# Side-chain swaps in a minibinder against RlmB

The target was the 23S rRNA (guanosine(2251)-2'-O)-methyltransferase RlmB from Eubacteriales.

Target sequence: MTTPSTKRTSQDQAEHTHKHDENTPLSQIEGRHPVAEALRAGRHINRVFVLESARTSRRKSPLAELAQQCRDQGAIVVYVGRATLDKMALSEGHQGIIAEMAAHGYRELDDVLHDAATRGETPFLLLIDHVQDPQNLGSILRIADGAGVTAVIIPKRRAVPLNAAVAKASAGAIEYVPVVRVTNLSQTILSLKDEGFWIFGTDASAETRYDEIDFAGKIALVIGSEGEGITRNIRNKCDVLLSIPLHGRINSLNAAVACGIVAFEAARKRRQIT

Starting binder sequence: RVSRDRLDRLEARIEDWLDRNPGKSPDSIDARLREIFRLFLGIFGLRFDIDAVFGRLSADSYRDVMAELRRRFL

Here is the predicted structure of the unmutated complex.
């Protein structure tokens, strides 16, 4: 299913008081009831801003309970002062809560893996470590679609979420590639290992080249930032580190480009196994 | 042939699993360790019949397999 995000033409707008039109899904929702309704409808929230007083007062306030519901869905909860909410608000009544909506829904890892098993598919995952540029994540989604990746896993922090910029950069791939958000990428890696996955990371100094191995079985490729690569904690949890040989004057590749090289080599090898 | 880093990471994976799974039965440990070793061999295209050379694997005896892999493939 595709959800258009483009605005209607100016000819369809009656006034200049609001930028939103009826055909564009709202990216920001304000107020207790609207946020609660969005959750009830199964819409996903990237981040919610909540009055700081809700954190420190009575634990059972309606606002605190709503914030917890957002957190339980996987949203980042940010506590802020009233002045910040007043400045962010697009309407007159935020009632202490403003939500940034996801451009596309997130999937649960167990559901994605179950679906793959039902189809007789051996899973191939991408794990994103420290990619914050929406152009890179959008390109990675395009690569994931083209390479037949089962799902892309992003951490909630130090990563760009599924927002409008990512959706645009994905050129529609966001509609087809399952995206899973996780609180702790390191713990997700350990869980995947317990289920028989092998974890591959990229490292410029690795002795193993990306094209020297067979990518059989349940695999996950870890993609890090262009400059810093994979964080040390994640790197230490990789079963295999892979290098992409570079022969020119520039000694690094864009993160999405590196992802494409390794992911399509893995896809190529996996087709040859059968 | 494999690098020392590959074998060190294999051993770390096994040690981490054992540390996180202390209550597993001897049969469960044996089965899981053999699975890990077979997957490693398959990924790197290495020919070695662990089942023919080693009996029941345990929280201690996996080191004997690691030593043989290092001897054979380093």
């Amino acid at each position: 299913m595709t959800t258009p995000s483009t605005k209607r033409t100016s000819q369809d707008q009656a006034e200049h008081t609001h930028k939103h039109d009826e055909n564009t899904p709202l990216s920001q929702i304000e107020g207790r009831h609207p946020v609660a309704e969005a959750l009830r409808a199964g819409r996903h929230i990237n981040r919610v801003f909540v009055l700081e007083s809700a954190r420190t007062s009575r634990r059972k306030s309606p606002l605190a309970e709503l914030a917890q519901q957002c957190r339980d869905q996987g949203a980042i909860v940010v506590y802020v002062g009233r002045a910040t909410l007043d400045k962010m608000a697009l309407s007159e009544g935020h009632q202490g809560i403003i939500a940034e909506m996801a451009a596309h829904g997130y999937r649960e890892l167990d559901d994605v893996l179950h679906d793959a098993a039902t189809r007789g598919e051996t899973p191939f995952l991408l794990l994103i470590d420290h990619v914050q540029d929406p152009q890179n994540l959008g390109s990675i989604l395009r690569i994931a679609d083209g390479a037949g990746v089962t799902a892309v896993i992003i951490p909630k922090r130090r990563a760009v979420p599924l927002n409008a910029a990512v959706a645009k950069a994905s050129a529609g791939a966001i509609e087809y590639v399952p995206v899973v958000r996780v609180t702790n990428l390191s713990q997700t890696i350990l869980s995947l290992k317990d289920e028989g996955f092998w974890i591959f990371g990229t490292d410029a100094s690795a002795e193993t080249r990306y094209d020297e191995i067979d990518f059989a079985g349940k695999i996950a490729l870890v993609i890090g930032s262009e400059g810093e690569g994979i964080t040390r904690n994640i790197r230490n949890k990789c079963d295999v580190l892979l290098s992409i040989p570079l022969h020119g004057r520039i000694n690094s590749l864009n993160a999405a480009v590196a992802c494409g090289i390794v992911a399509f080599e893995a896809a190529r090898k996996r087709r040859q196994i059968t | 042939r494999v690098s020392r880093d590959r074998l060190d990471r294999l051993e770390a994976r096994i040690e981490d699993w054992l540390d996180r799974n202390p209550g597993k039965s001897p049969d469960s440990i044996d089965a899981r360790l053999r699975e890990i070793f077979r997957l490693f061999l398959g990924i790197f295209g290495l020919r070695f019949d662990i089942d023919a050379v080693f009996g029941r694997l345990s929280a201690d005896s996996y080191r004997d397999v690691m030593a043989e892999l290092r001897r054979r493939f380093l």

Every structure and change in binding described here was computed, and none was checked by measurement.

## 1. Arg32Glu

Arg32, on the binder's second helix, was hydrogen-bonded to the backbone of target Asp194, and this swap reversed its charge. The prediction was that the variant bound far worse.

It could not be placed reliably on the target. A carboxylate cannot donate the hydrogen bond that arginine did, and it was probably also repelled by Asp194 and the adjacent target residue, Glu195. The starting design remained the parent sequence.

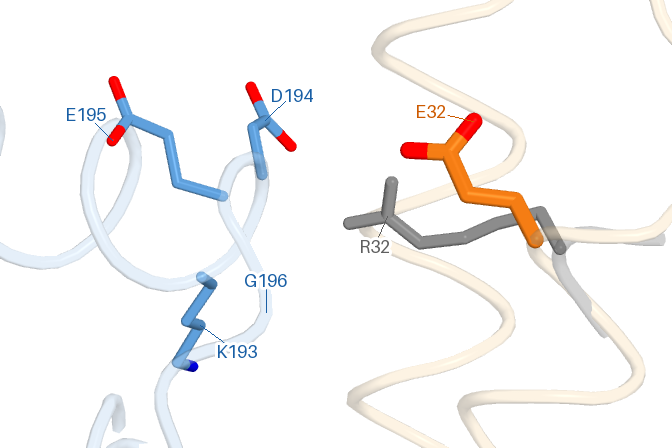
Arg32Glu laid onto the parent's pose beside target Lys193, Asp194, Glu195 and Gly196, with the old side chain gray, the new one orange and the target residues blue. Each close-up shows one of several predicted models, with close polar atoms joined by dashes; the discussion ignores those that don't recur across predictions.

## 2. Ser28Glu/Arg32Lys

Both swaps lay on helix 2, where Ser28 had no lasting contact with the target and Arg32 reached the backbone of target Asp194. The modelled interaction gained strength, and the variant became the parent sequence.

Lys32 kept the hydrogen bond, while Glu28 also stayed off the target. Binder Ile36 came against target Trp198, binder Arg9 lost its close approach to the like charge of target Arg235, and a backbone hydrogen bond between binder Ile43 and target Asp214 dropped out. Lysine seemed to suit the acidic surroundings, but neither swap was tried alone, so neither could take the credit.

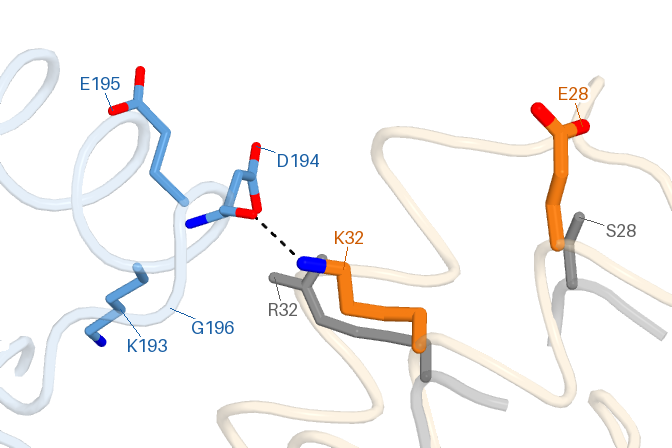
Ser28Glu/Arg32Lys, shown with target Lys193, Asp194, Glu195 and Gly196.

## 3. Arg6Ala

Arg6, on helix 1, lay against target Thr208 and was hydrogen-bonded to it. Cutting it back to alanine gave a large gain in predicted affinity, and the swap was carried forward.

Ala6 made no persistent contact itself. Elsewhere, binder Leu10 met target Trp198, binder Leu39 met target Gly196, and binder Ile43 recovered its backbone bond to target Asp214, although binder Arg20 left target Leu190. Removing a long side chain may have let the helices seat better, and alanine's preference for helices may have helped.

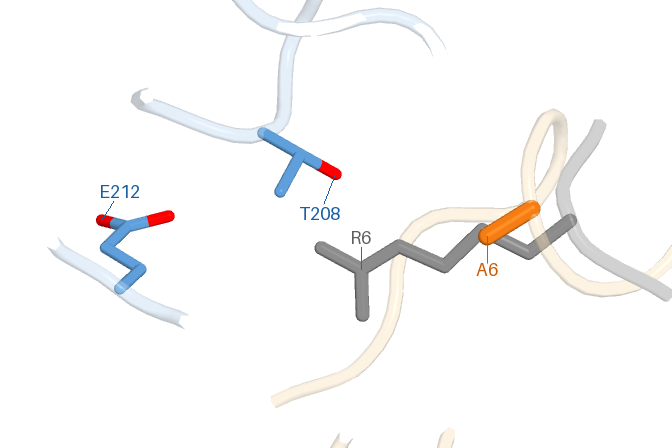
Arg6Ala, shown with target Thr208 and Glu212.

## 4. Arg13Lys

Arg13, on helix 1, formed a salt bridge with target Asp239 and hydrogen bonds to the target backbone at Lys193 and Phe197, while resting against Lys193, Trp198 and Asp239. With lysine in its place, the complex was expected to form far less readily.

No dependable binding arrangement emerged, and the swap was dropped. Because the positive charge was conserved, the likely requirement was the guanidinium group itself, which is flat and can donate hydrogen bonds to well-separated acceptors.

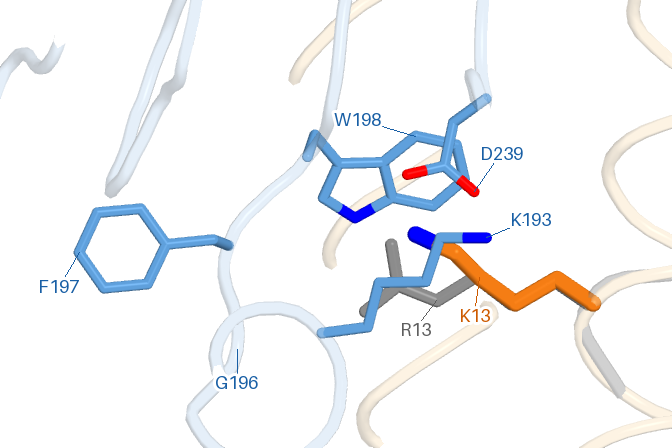
Arg13Lys laid onto the parent's pose, with target Lys193, Gly196, Phe197, Trp198 and Asp239.

## 5. Phe40Arg

This swap replaced Phe40, whose ring projected from helix 2 onto target Trp198. All told, the variant was predicted to bind much more weakly and was set aside.

Its position on the target was too uncertain for contacts to be read. Arginine can stack on tryptophan, but here it probably brought a charge into a nonpolar patch, where shedding its water would be costly.

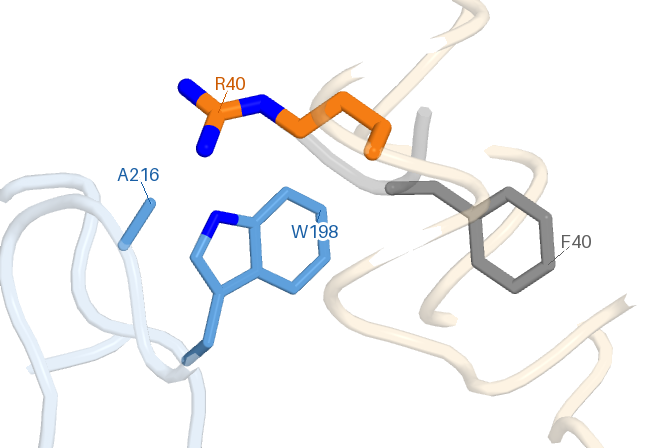
Phe40Arg, shown with target Trp198 and Ala216.

## 6. Arg9Leu/Ile36Asn

Arg9, on helix 1, donated hydrogen bonds to the target backbone at Arg235 and Cys238 and lay against Asp239 and Leu241, close to the positive charge of Arg235. Binder Ile36, on helix 2, touched target Trp198. The upshot for this pair was worse predicted binding, so the parent sequence stood.

Leu9 contacted target Asp239, Val240 and Leu241 without the hydrogen bonds, and Asn36 still reached Trp198. Among other adjustments, binder Arg13 lost its hold on target Lys193. Either the missing hydrogen bonds or a polar amide against the tryptophan could have been responsible.

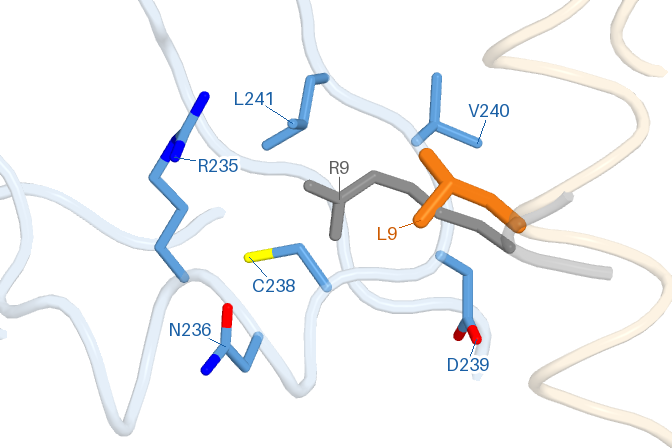
The Arg9Leu swap of this pair, with target Arg235, Asn236, Cys238, Asp239, Val240 and Leu241.

## 7. Arg13Pro

Proline took the place of the helix 1 arginine that linked target Asp239 to the target backbone at Lys193 and Phe197. The computed interaction lost a great deal of strength against the parent sequence, which was retained.

The variant had no well-defined placement. Proline offers none of arginine's polar contacts, and because it lacks a backbone amide hydrogen, it may also have distorted the helix.

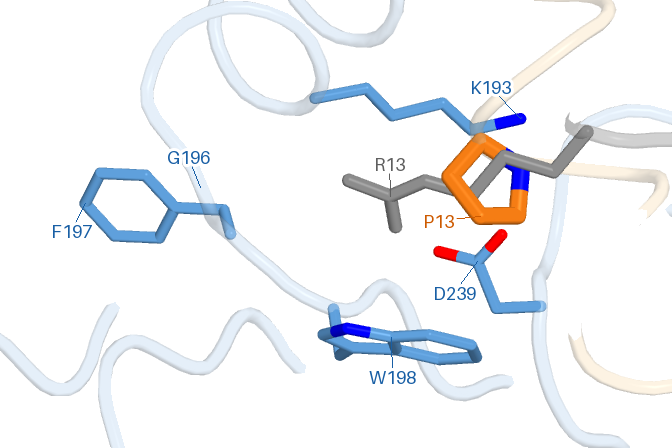
Arg13Pro laid onto the parent's pose, with target Lys193, Gly196, Phe197, Trp198 and Asp239.

## 8. Phe44His

Phe44, on helix 2, sat against the nonpolar target residues Ile213 and Val240. Histidine there left predicted affinity about level, and the parent sequence kept its phenylalanine.

His44 held on to Val240 but not Ile213, which was picked up by binder Ile43. That compensation may explain why a smaller, more polar ring was tolerated.

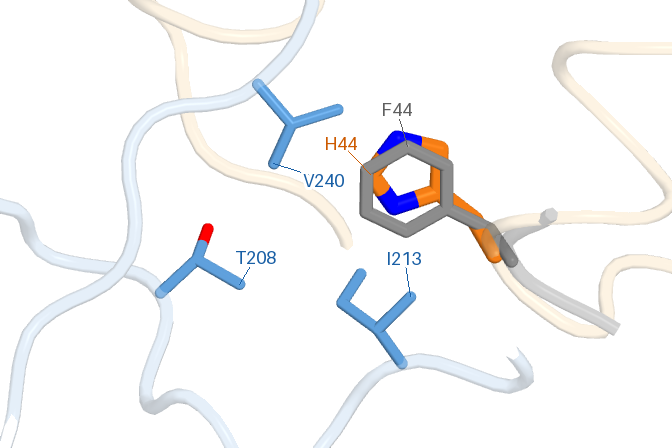
Phe44His, shown with target Thr208, Ile213 and Val240.

## 9. Arg13Thr

Here a short, branched side chain replaced Arg13, which had lain along target Trp198 and paired with target Asp239. After this swap, the complex was predicted to form much less readily, and the variant was not kept.

Thr13 found no stable partner and the binder shifted. Binder Arg9 lost its bonds to the target backbone and binder Ser3 left target Glu207. Binder Asp5 gained a salt bridge to target Lys193 but also came near the like charge of target Asp239. Arg13 thus appeared to fix the register of the whole helix.

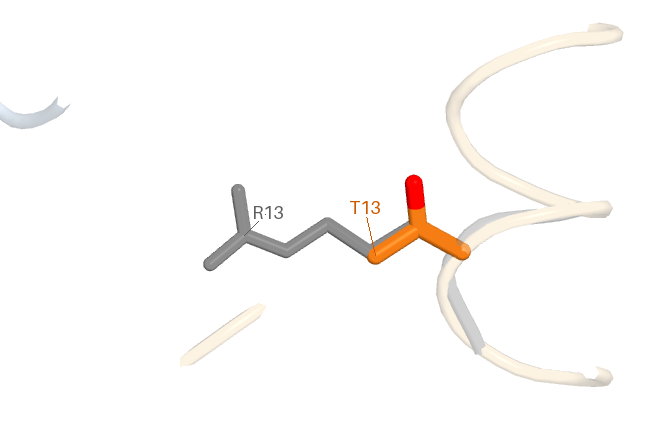
Arg13Thr, with the parent binder laid onto the variant's pose and no target residue near enough to draw.

## 10. Arg9Val

Arg9, hydrogen-bonded to the target backbone at Arg235 and Cys238, was now swapped on its own. Overall, the variant bound far more weakly in the prediction and was discarded.

Val9 touched target Trp198 and Asp239, but its side chain could not make hydrogen bonds. On helix 2, Lys32 lost its bond to target Asp194, and Leu39 came away from target Gly196 and Trp198. Together with the leucine variant, this suggested that nonpolar contact could not replace arginine's grip on the backbone. Valine's poor fit in helices may have added to the cost.

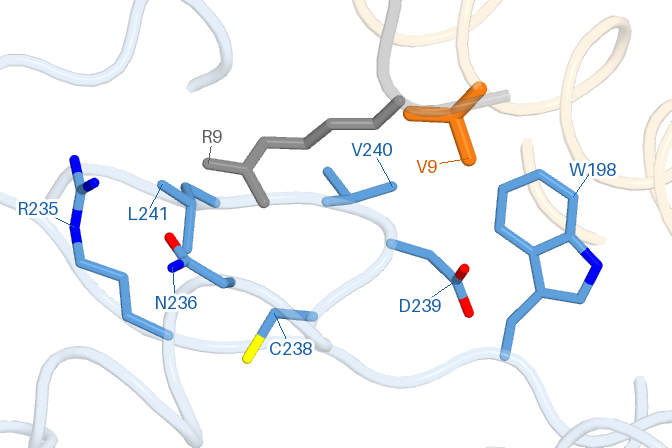
Arg9Val, shown with target Trp198, Arg235, Asn236, Cys238, Asp239, Val240 and Leu241.

## 11. Arg20His

Arg20, farther along helix 1, formed a salt bridge with target Asp194. What came of putting histidine there was far worse predicted binding, and the arginine stayed.

His20 had no consistent contact, and the binder moved much as it had with Arg13Thr, with Ser3 leaving its target contact and Arg9 losing its hydrogen bonds. Histidine is shorter and mostly uncharged at neutral pH, so it probably could not maintain a salt bridge that had helped to orient the helix.

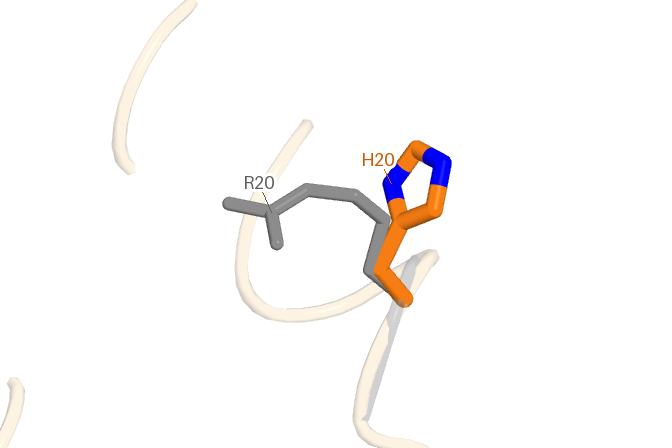
Arg20His, with the parent binder laid onto the variant's pose and no target residue within drawing range.

## 12. Asp5Ala/Lys32Tyr

Asp5, on helix 1, only grazed target Leu241, while Lys32, on helix 2, was hydrogen-bonded to the backbone of target Asp194. The modelled interaction lost strength against the parent sequence, and neither swap was kept.

Ala5 brushed target Glu207, and Tyr32 made no sustained contact. Losing a positive charge beside an acidic stretch of the target was a plausible cause, though the effect of Asp5Ala could not be separated from it.

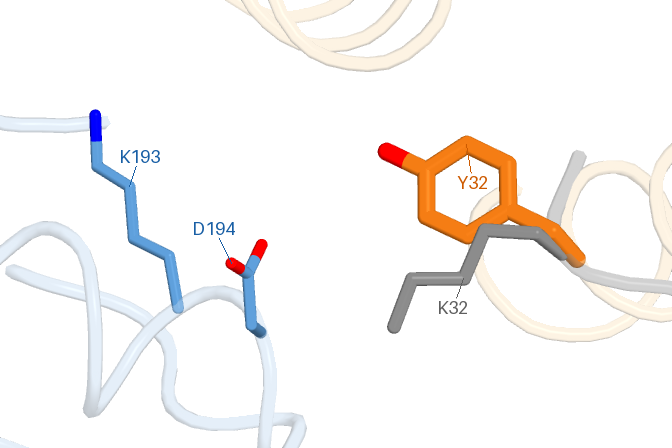
The Lys32Tyr swap of this pair, with target Lys193 and Asp194.

## 13. Ile36Arg

Ile36 was one of the nonpolar helix 2 residues gathered around target Trp198. Swapping it for arginine brought a large loss of predicted affinity, leaving the parent sequence unchanged.

Arg36 made only glancing contact with target Lys193, Gly196 and Trp198. Binder Arg13 also came off Trp198, and binder Lys32 lost its bond to target Asp194. As at position 40, a long, charged side chain seemed to disrupt the fit around the tryptophan.

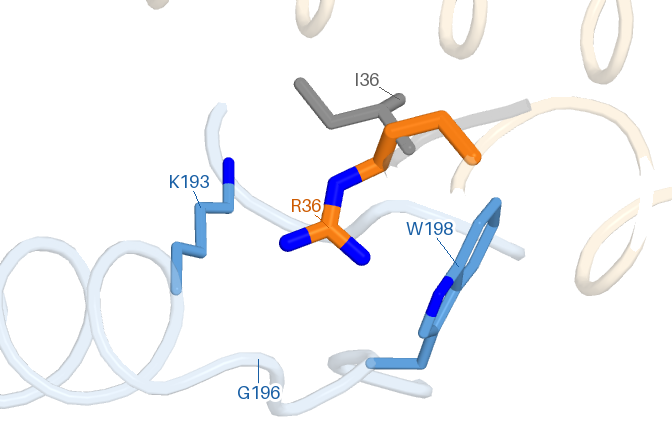
Ile36Arg, shown with target Lys193, Gly196 and Trp198.

## 14. Leu39Ile

Leu39, on helix 2, rested against target Gly196 and Trp198. With its isomer isoleucine there, the complex was expected to form more readily, and this variant became the parent sequence.

Ile39 touched only Trp198, and binder Ile43 gained contact with target Ile213. Meanwhile Ile43 left target Phe215, binder Leu10 left Trp198, and binder Lys32 gave up its bond to target Asp194. Moving the branch closer to the backbone may have improved the fit, but the contacts alone did not explain the gain.

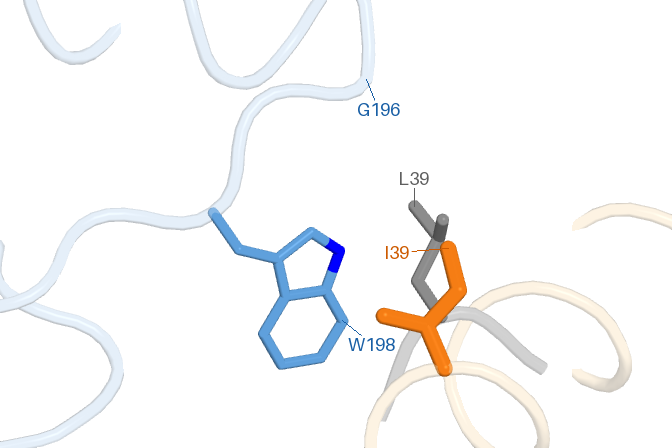
Leu39Ile, shown with target Gly196 and Trp198.

## 15. Arg1Gly

Arg1, in the loop at the binder's amino terminus, had no regular contact with the target. On balance, the glycine variant was predicted to bind about the same, and it was not adopted.

Gly1 was equally unengaged, so the side chain at this position probably mattered little to the interface.

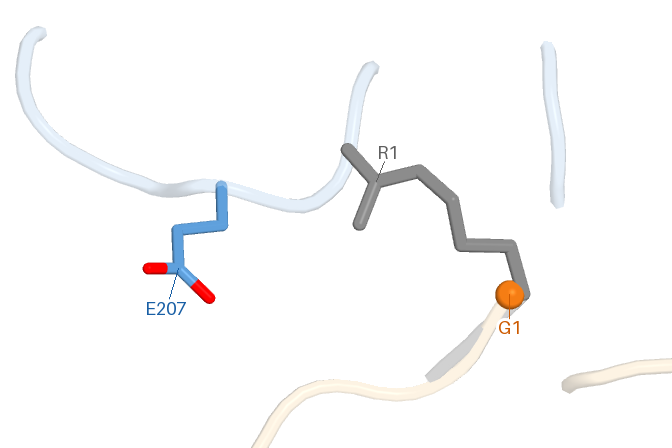
Arg1Gly, shown with target Glu207.

## 16. Phe40Val

This swap kept position 40 of helix 2 nonpolar but removed the ring that lay on target Trp198. As it turned out, predicted binding was far worse, and Phe40 was retained.

No trustworthy model of the complex resulted. Since both valine and arginine fared badly, the position probably needed the reach and broad nonpolar face of an aromatic ring.

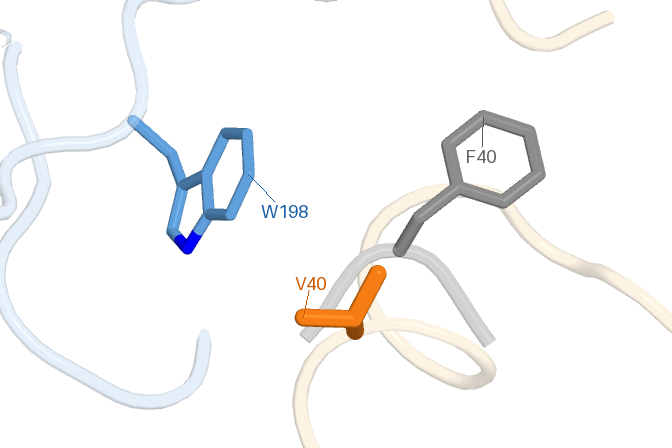
Phe40Val, shown with target Trp198.

## The best design and what the target favored

The best design carried Arg6Ala/Ser28Glu/Arg32Lys/Leu39Ile. It was predicted to bind far better than the starting design, and its interface was modelled with confidence.

Final binder sequence: RVSRDALDRLEARIEDWLDRNPGKSPDEIDAKLREIFRIFLGIFGLRFDIDAVFGRLSADSYRDVMAELRRRFL

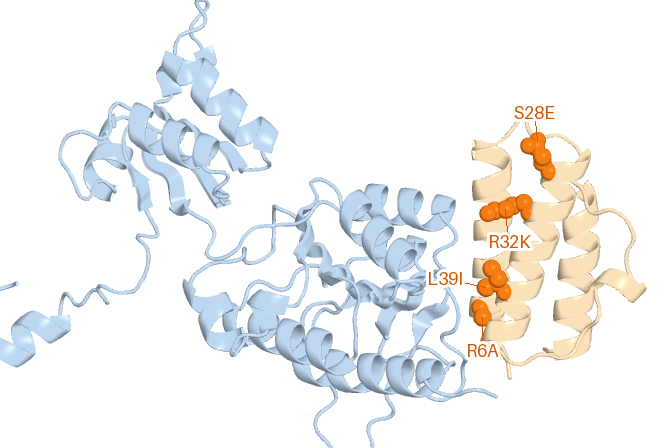
The whole final complex, with the target pale blue, the binder pale orange and the side chains of Arg6Ala/Ser28Glu/Arg32Lys/Leu39Ile as orange spheres.

On helix 1, the predictions favored a row of arginines. Arg9 bonded to the target backbone at Arg235 and Cys238, Arg13 engaged target Asp239 and the backbone of target Phe197, and Arg20 paired with target Asp194. Every variant that replaced one of them fared worse, even with lysine at position 13. Position 6 was different: a small alanine was much preferred, although arginine there had made a hydrogen bond of its own.

On helix 2, they favored a nonpolar cluster around target Trp198, made of isoleucines at 36, 39 and 43 and phenylalanine at 40. Ile43 also reached target Phe200 and Ile213 and made a backbone hydrogen bond with target Asp214. Binder Phe44 extended the patch to target Thr208, Ile213 and Val240, and histidine was tolerated in its place. A positive side chain seemed best at position 32, although its hydrogen bond was dispensable.

The predictions argued against shortening the arginines at 9, 13 and 20, putting an acid at 32, introducing arginine at 36 or 40, and trading the ring of Phe40 for a small side chain.